# Changes to a minibinder against an HPt domain protein

The target was an HPt (histidine-containing phosphotransfer) domain-containing protein from Actinomycetes, possibly a single domain of it.

Target sequence: MTTAPVIDTDALGRLGEQLGDPEVLCGFIRRYEKMLDQRVERLHHALNTQDHEDWMDAVLSLKTSSAMAGAAALSQLAAELQDHLAKRPPDPVRWPVTDCLDSVMAKLRHLAKETARQLQLFLDRLSGGSQPA

Starting binder sequence: MKKKIDAETIKAFMPELAKVIINQIIRYAKEGNKKLAEKLVDLLKTLEENAENFTQDDFKDLLEFFDKAFDSKDDEKEDLVEKFLKKLKK

Modelled complex:
Amino acid sequence: MTTAPVIDTDALGRLGEQLGDPEVLCGFIRRYEKMLDQRVERLHHALNTQDHEDWMDAVLSLKTSSAMAGAAALSQLAAELQDHLAKRPPDPVRWPVTDCLDSVMAKLRHLAKETARQLQLFLDRLSGGSQPA
Amino acid sequence: MKKKIDAETIKAFMPELAKVIINQIIRYAKEGNKKLAEKLVDLLKTLEENAENFTQDDFKDLLEFFDKAFDSKDDEKEDLVEKFLKKLKK
């Protein structure tokens, strides 16, 4: 539904230009990919256990790291989740919408998988030297 | 090789970084971890004071630090912040 692309290649291009070294950009993206599943699962754990201090930190971490890595769709989804959490604080006895949490996490995991796949394709083009001549 | 990062690029990224750092300062102050909260305040101040002088290497170090530190546990994060502060202050 959102208009954000999975990967913002213009943002990645600008980041690479500013870093001045393709291997530096590759390293940053690989670290982002490595941490991505952990960030999603940290958020899930914080939401599932009603750790309201940690879920805000987790969602901000996911949003900001995704924005910096050019993962625009994931950053936008994290921003939407951040806004939703601010409007509807969870109840420790009952997660207000258990189906909603499962649905949000399924969306996040699916988008994270697609994000990692597209970032790996970008890394292959950047570091592999297999660019079409 | 050691080129300065454009000030406009720093201004584009710095607000994002500041939001995360500020949220963590508030969190750790509320949790009573004053030492980590104070180091994060020092980090934010140091980043703002040095923004015009960032080289490409400094920016690389900043991005690597931020990516590593986002989800680090409190004791590991304190160590990462301290090490990065030493690099910034030379």

Every structure described here, and every gain, loss or tie in binding, was computed rather than measured.

## Trial 1: p.Ile5Thr + p.Arg27Leu + p.Glu31Gln

Ile5, in the binder's N-terminal loop, rested against target Gln18. On helix 1, Arg27 formed salt bridges with target Asp54 and Asp57 but lay near the like-charged Arg42, while binder Glu31 sat close to target Glu53. In this binder, the three changes reduced predicted binding, and the starting design remained the parent sequence. The variant could not be placed reliably. Losing the salt bridges may have outweighed any relief from repulsion, though no single change could be blamed.

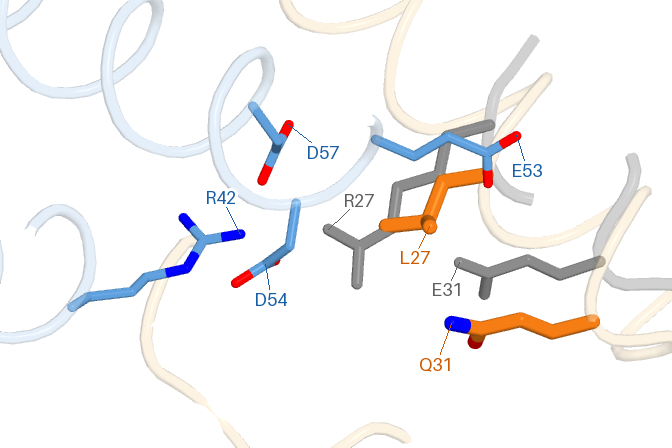
The p.Arg27Leu + p.Glu31Gln changes, with old side chains in gray, new ones in orange, and target Arg42, Glu53, Asp54 and Asp57 in blue. Each close-up shows one of several predicted models, with close polar atoms joined by dashes; the text counts only contacts that most of the models share.

## Trial 2: p.Gln56Leu

Gln56, on binder helix 3, lay against target Gln18 and Leu19. Predicted binding by the p.Gln56Leu variant trailed that of the parent sequence. No dependable pose emerged, so I could only suspect that this spot suited a polar amide better than a branched hydrocarbon.

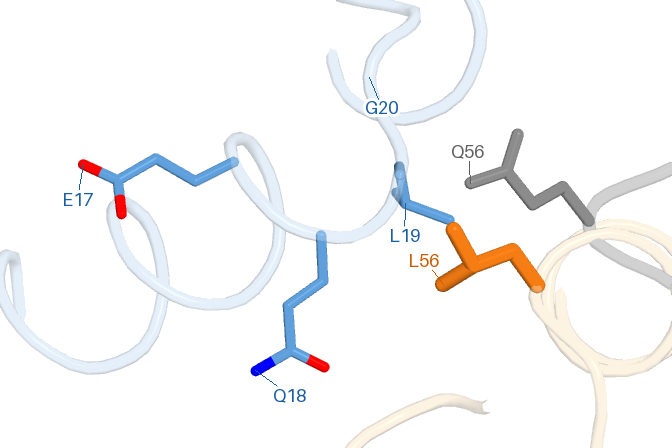
The p.Gln56Leu change beside target Glu17, Gln18, Leu19 and Gly20.

## Trial 3: p.Ile5Lys

Binder Ile5, which touched target Gln18, gave way to a long, positively charged side chain. Introduced into this binder, p.Ile5Lys was a setback for modelled binding. The complex became uncertain, perhaps because flexible lysine was a poor substitute for a compact nonpolar contact.

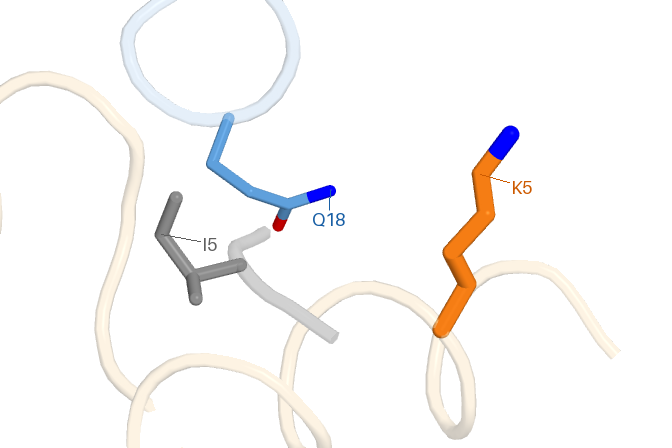
The p.Ile5Lys variant laid onto the earlier design's pose, near target Gln18.

## Trial 4: p.Phe13Tyr

Phe13, on binder helix 1, leaned on target Leu15. Adding a hydroxyl to its ring boosted predicted binding, and this variant became the parent sequence. Tyr13 kept that contact, reached target Met68 and hydrogen-bonded to its backbone, while binder Leu63 also met Met68. Tyrosine probably helped by adding a polar anchor without giving up aromatic packing.

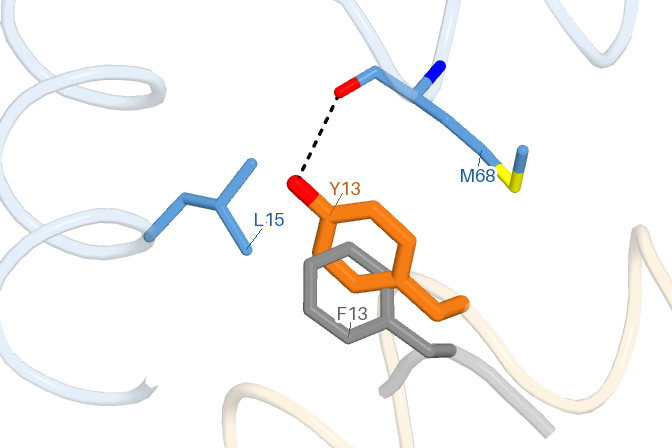
The p.Phe13Tyr change with target Leu15 and Met68.

## Trial 5: p.Ile5Val

In the new parent sequence, Ile5 only grazed target Gln18. Computed binding by the p.Ile5Val variant surpassed that of the parent sequence, and valine was carried forward. Val5 settled against target Gln18, and binder Asp67 picked up a contact with target Phe28. Being one carbon smaller but still branched and nonpolar, valine may have let the loop sit closer.

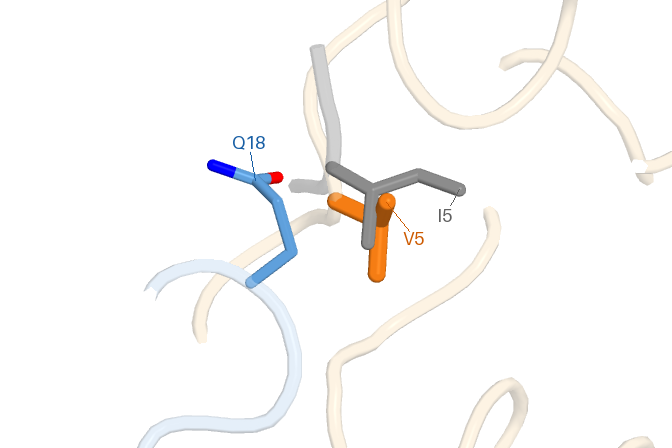
The p.Ile5Val change next to target Gln18.

## Trial 6: p.Val20Thr

Val20, on binder helix 1, packed against target Leu60 and Thr64. The similarly shaped threonine was a neutral change for predicted binding and was not kept. Thr20 hydrogen-bonded to target Thr64 in place of that packing, and binder Asp67 lost touch with target Phe28. The new bond seemed to repay only what had been given up.

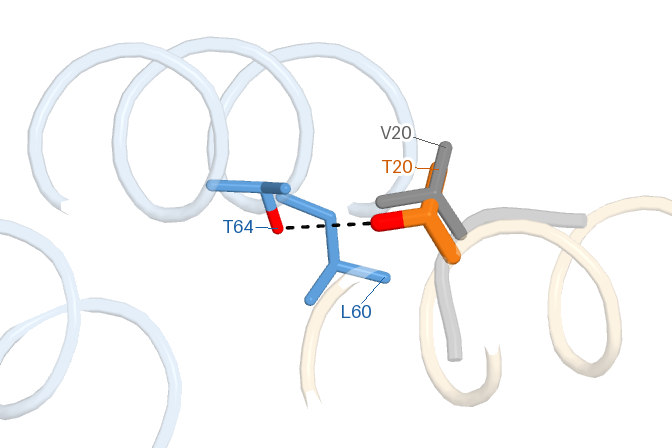
The p.Val20Thr change with target Leu60 and Thr64.

## Trial 7: p.Asp6Asn + p.Leu40Tyr + p.Phe66Gly

In the binder's loop, Asp6 held target Gln18 through backbone and side-chain hydrogen bonds. Leu40, on helix 2, had no stable target contact, whereas Phe66, on helix 3, covered target Thr64, Ser65 and Met68. Together, the changes sharply reduced predicted binding. No trustworthy pose remained. Removing the Phe66 ring was a plausible cause, but the other two changes could have contributed.

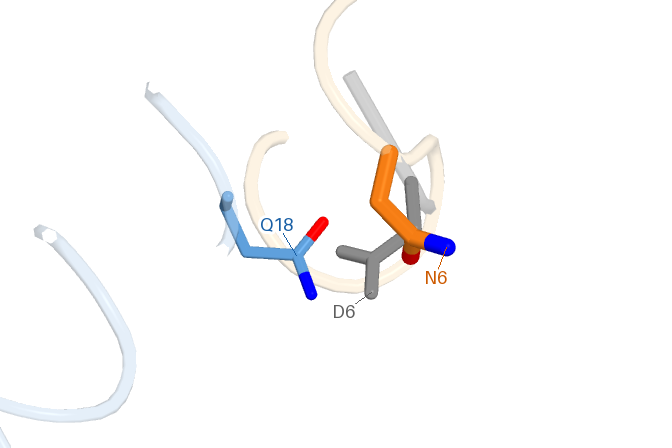
The p.Asp6Asn change beside target Gln18.

## Trial 8: p.Thr9Ile + p.Lys60Ser

Thr9, on binder helix 1, touched target Gln18, and Lys60, on helix 3, lay against target Val24. Modelled binding by the double variant fell behind that of the parent sequence. Ile9 still met Gln18, but Ser60 only brushed target Leu19 and Val24, and binder Asp6 lost a hydrogen bond to Gln18. Either the loss of lysine's long aliphatic stem or the disturbance around Gln18 could have been responsible.

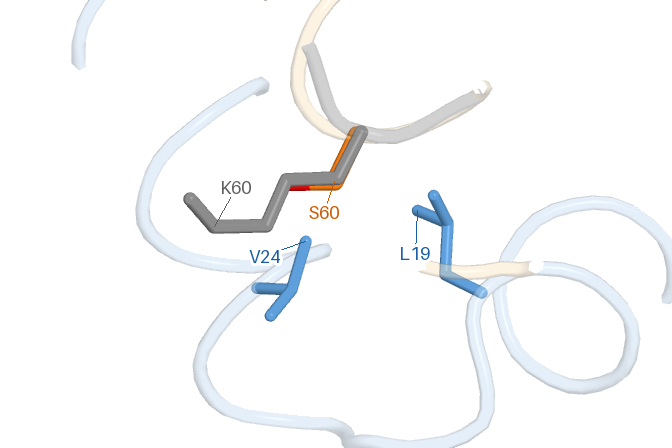
The p.Lys60Ser change with target Leu19 and Val24.

## Trial 9: p.Asp6Gln

Binder Asp6, with its hydrogen bonds to target Gln18, was exchanged for a longer, neutral residue. The change was a setback for expected binding. Gln6 kept the backbone bond and the packing but lost the side-chain bond, and binder Asp67 came away from target Phe28. In this pose, glutamine was perhaps too long to reproduce aspartate's geometry.

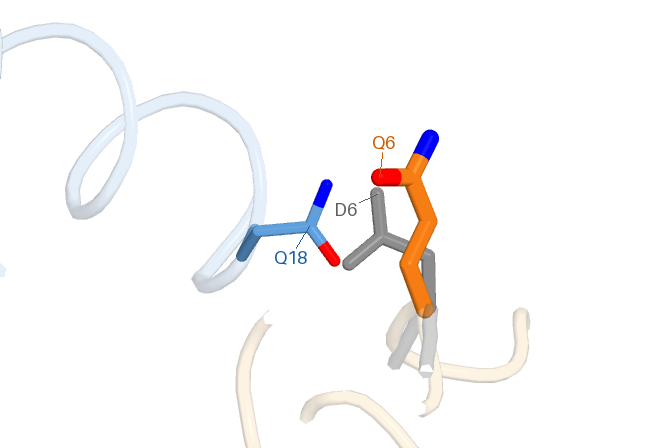
The p.Asp6Gln change near target Gln18.

## Trial 10: p.Val5Ile + p.Asp6Asn + p.Thr9Met

Binder Val5, Asp6 and Thr9 all gathered around target Gln18. Replacing them together greatly reduced computed binding. Ile5 hardly reached Gln18, and Asn6 retained only the backbone hydrogen bond. Met9 touched target Leu15 as well as Gln18, but binder Phe59 lost target Leu19. The added bulk may have crowded this corner, although the individual effects could not be separated.

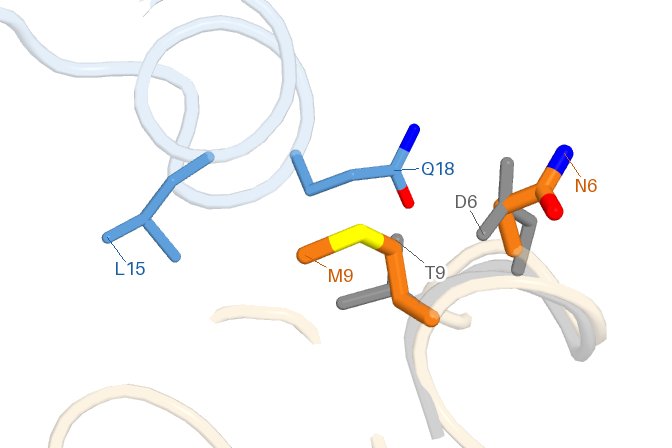
The p.Asp6Asn + p.Thr9Met changes with target Leu15 and Gln18.

## Trial 11: p.Asp6Asn + p.Asn23Asp + p.Glu31Lys

Binder Asp6 was bonded to target Gln18. On helix 1, Asn23 hydrogen-bonded to target Asp57 and touched Leu60, while binder Glu31 had no steady partner. Predicted binding by the triple variant surpassed that of the parent sequence, and all three changes were kept.

The pose shifted. Asp23 stayed on target Leu60 and formed a salt bridge with Lys63, Lys31 paired with target Asp57, and Asn6 had no stable contact. Binder Lys19 and Arg27 escaped like charges on the target, though Arg27 lost its bridge to target Asp54. Better charge matching along helix 1 was the likely explanation, but the credit belonged to the set.

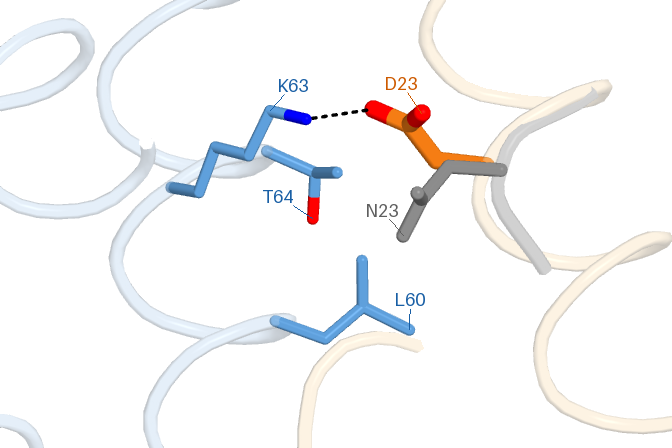
The p.Asn23Asp change, with the old binder laid onto the new pose, near target Leu60, Lys63 and Thr64.

## Trial 12: p.Phe66Gly

In the shifted pose, binder Phe66 rested on target Met68. Introduced alone, p.Phe66Gly was a setback for predicted binding. Gly66 made no lasting contact, and binder Val5 lost the contact with target Leu19 that it had gained in the shift. Glycine presumably left the methionine less covered and may also have loosened helix 3.

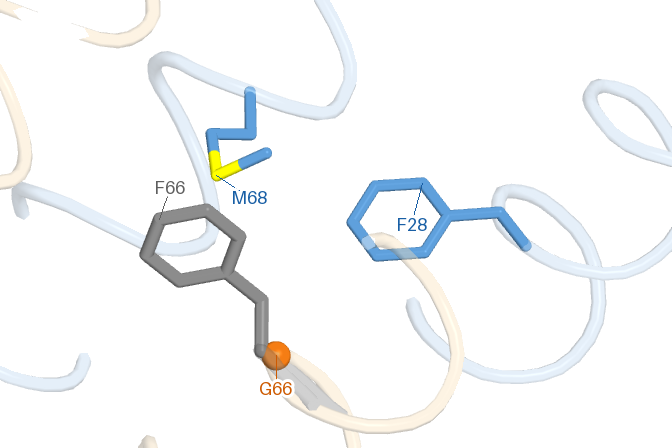
The p.Phe66Gly change with target Phe28 and Met68.

## Trial 13: p.Phe70Tyr

Phe70, on binder helix 3, nestled among target Phe28, Arg39, Thr64, Ser65 and Met68, with a backbone hydrogen bond to Ser61. Here the extra hydroxyl reduced modelled binding. Tyr70 kept most of those neighbours but lost Phe28 and the Ser61 bond, and contacts around target Gln18 and Leu19 rearranged. Unlike at position 13, the hydroxyl found no bonding partner and probably displaced a well-fitted ring.

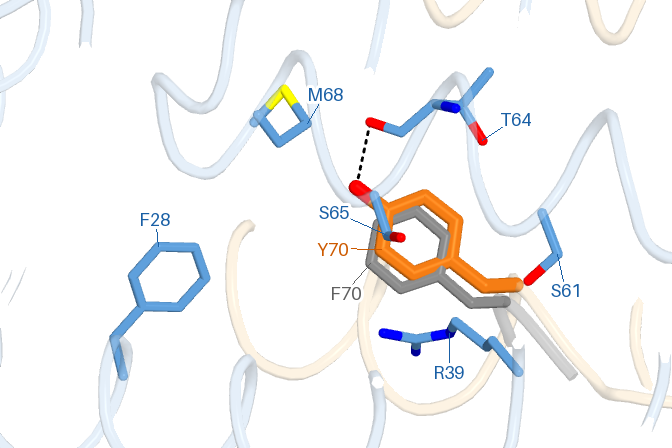
The p.Phe70Tyr change among target Phe28, Arg39, Ser61, Thr64, Ser65 and Met68.

## Trial 14: p.Val5Phe + p.Asp23Asn + p.Gln24Asn

Binder Val5 touched target Leu19. On helix 1, Asp23 and Gln24 both lay on target Leu60, with Asp23 also bridging to target Lys63. Computed binding by this variant trailed far behind that of the parent sequence. The binder moved: Phe5 met target Gln18, Asn23 lost the salt bridge, and Asn24 had no steady contact. Binder Arg27 also let go of target Glu53 and Leu60. A weaker hold by helix 1 seemed likely, possibly compounded by bulk at position 5.

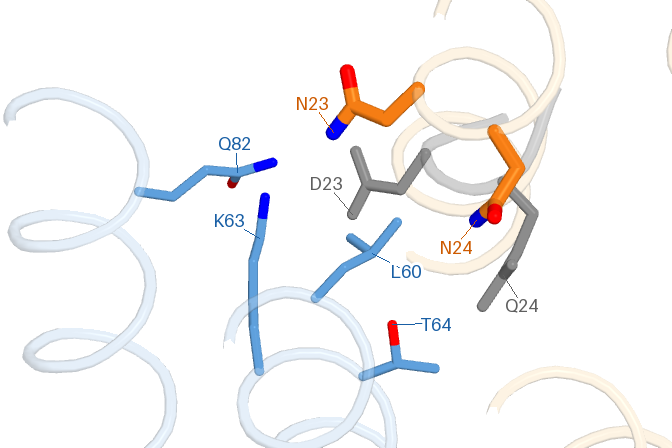
The p.Asp23Asn + p.Gln24Asn changes with target Leu60, Lys63, Thr64 and Gln82.

## Trial 15: p.Asp23Asn + p.Tyr28Asp

Binder Asp23 engaged target Leu60 and Lys63, whereas Tyr28, on the same binder helix, made no consistent target contact. The pair of changes was a major setback for predicted binding. The binder's placement became unreliable. Neutralizing Asp23 would have removed its salt bridge, and Asp28 might have unsettled the fold or repelled the target's acidic patch, but neither effect was isolated.

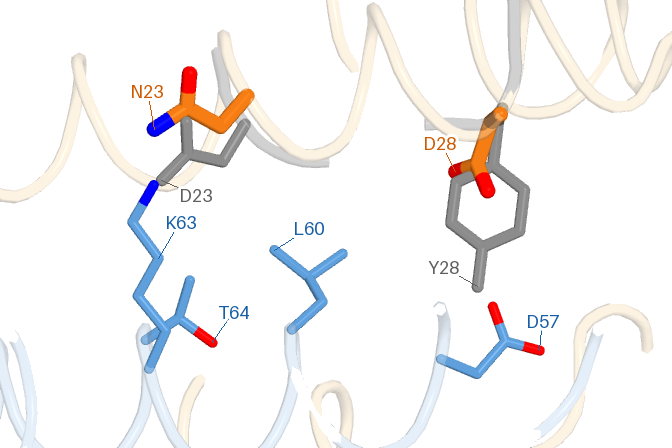
The p.Asp23Asn + p.Tyr28Asp variant laid onto the earlier design's pose, with target Asp57, Leu60, Lys63 and Thr64.

## Trial 16: p.Asp71Trp

Asp71, in the loop after binder helix 3, formed salt bridges with target Arg39 and Arg42 and a hydrogen bond with Ser61. In this binder, p.Asp71Trp severely reduced expected binding. Trp71 spread over target Met35, Gln38, Arg39 and Arg42, with a backbone hydrogen bond to Arg42. Binder Asp67 gained a bridge to target Arg39, but binder Lys31 lost its bridge to Asp57. Broader packing apparently could not replace a carboxylate between two arginines.

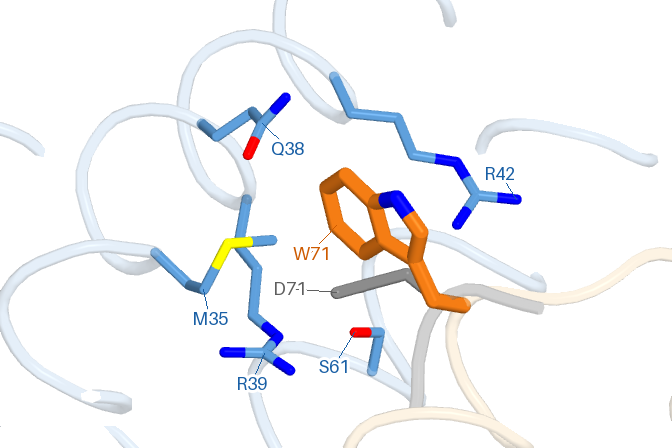
The p.Asp71Trp change with target Met35, Gln38, Arg39, Arg42 and Ser61.

## Trial 17: p.Phe59Leu + p.Lys68Asn

On binder helix 3, Phe59 sat against target Leu19 and Val24, while Lys68 had no regular partner on the target. Predicted binding by the double variant exceeded that of the parent sequence, and both changes were carried forward. Leu59 fitted against target Leu15, Gln18 and Leu19. Binder Val5 and Asn6 engaged Gln18 again, although Thr9 lost a hydrogen bond to it. The smaller leucine may have seated this end better, but removing a positive charge near the target's arginines could also have helped.

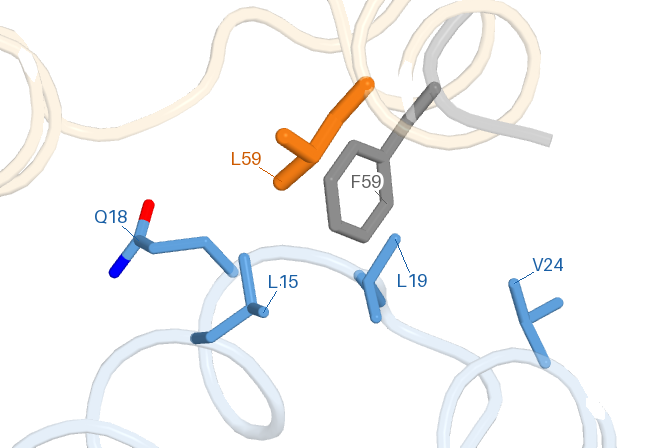
The p.Phe59Leu change with target Leu15, Gln18, Leu19 and Val24.

## Trial 18: p.Asp23Gly + p.Gln56Asp

Binder Asp23 still held target Leu60 and Lys63, and binder Gln56 touched target Leu19. Introduced together, the changes were a large setback for modelled binding. No convincing pose was found. Glycine would have forfeited the salt bridge and some helix stability, and Asp56 would have put a charge beside a leucine, so either could have mattered.

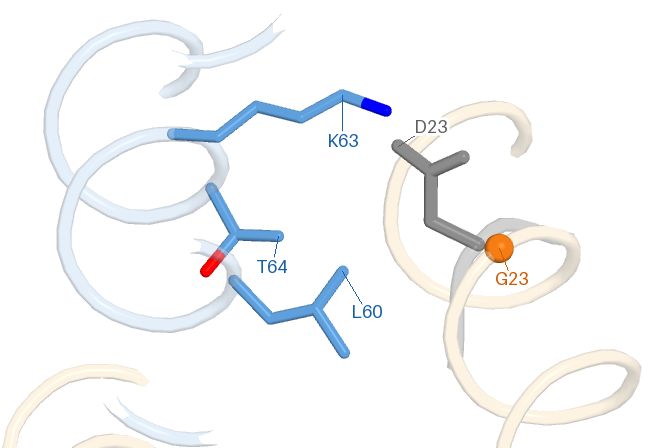
The p.Asp23Gly change near target Leu60, Lys63 and Thr64.

## The best design

The best design came from trial 17 and carried p.Ile5Val + p.Asp6Asn + p.Phe13Tyr + p.Asn23Asp + p.Glu31Lys + p.Phe59Leu + p.Lys68Asn. Its predicted binding was far better than that of the starting design, and its interface was modelled with confidence.

Final binder sequence: MKKKVNAETIKAYMPELAKVIIDQIIRYAKKGNKKLAEKLVDLLKTLEENAENFTQDDLKDLLEFFDNAFDSKDDEKEDLVEKFLKKLKK

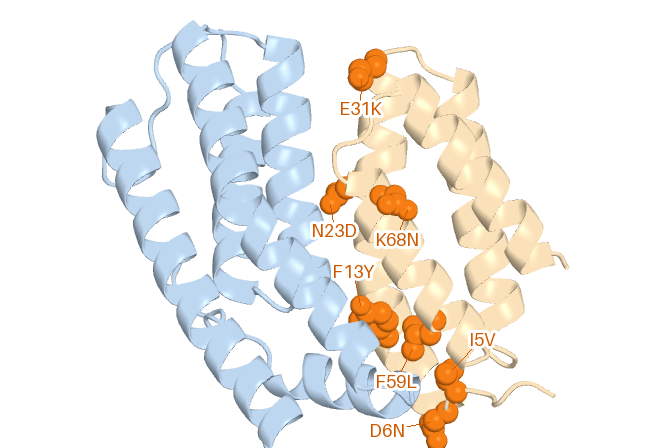
The whole final complex, with the target in pale blue, the binder in pale orange, and side chains that differ from the start as orange spheres.

## What the target wanted from a binder

The predictions favored a nonpolar core on helices 1 and 3, with binder Tyr13, Leu17, Val20, Leu59, Leu63, Phe66 and Phe70 covering target Leu15, Leu19, Phe28, Thr64 and Met68. Tyrosine was preferred at position 13, although its hydrogen bond was absent from the final model, and phenylalanine at 70. Position 20 tolerated threonine.

Around that core, they favored complementary charges: binder Asp23 against target Lys63, Arg27 and Lys31 against the target's Glu53 and Asp57 patch, and Asp67 and Asp71 against target Arg31 and Arg39. Near target Gln18 and Leu19, they preferred a small nonpolar valine at binder position 5 and glutamine at 56.

Single changes argued against lysine at binder position 5, glutamine at 6, leucine at 56, glycine at 66, tyrosine at 70 and especially tryptophan at 71. Every variant that gave up Asp23 also fared far worse, though always alongside other changes, so the predictions favored keeping that acid too.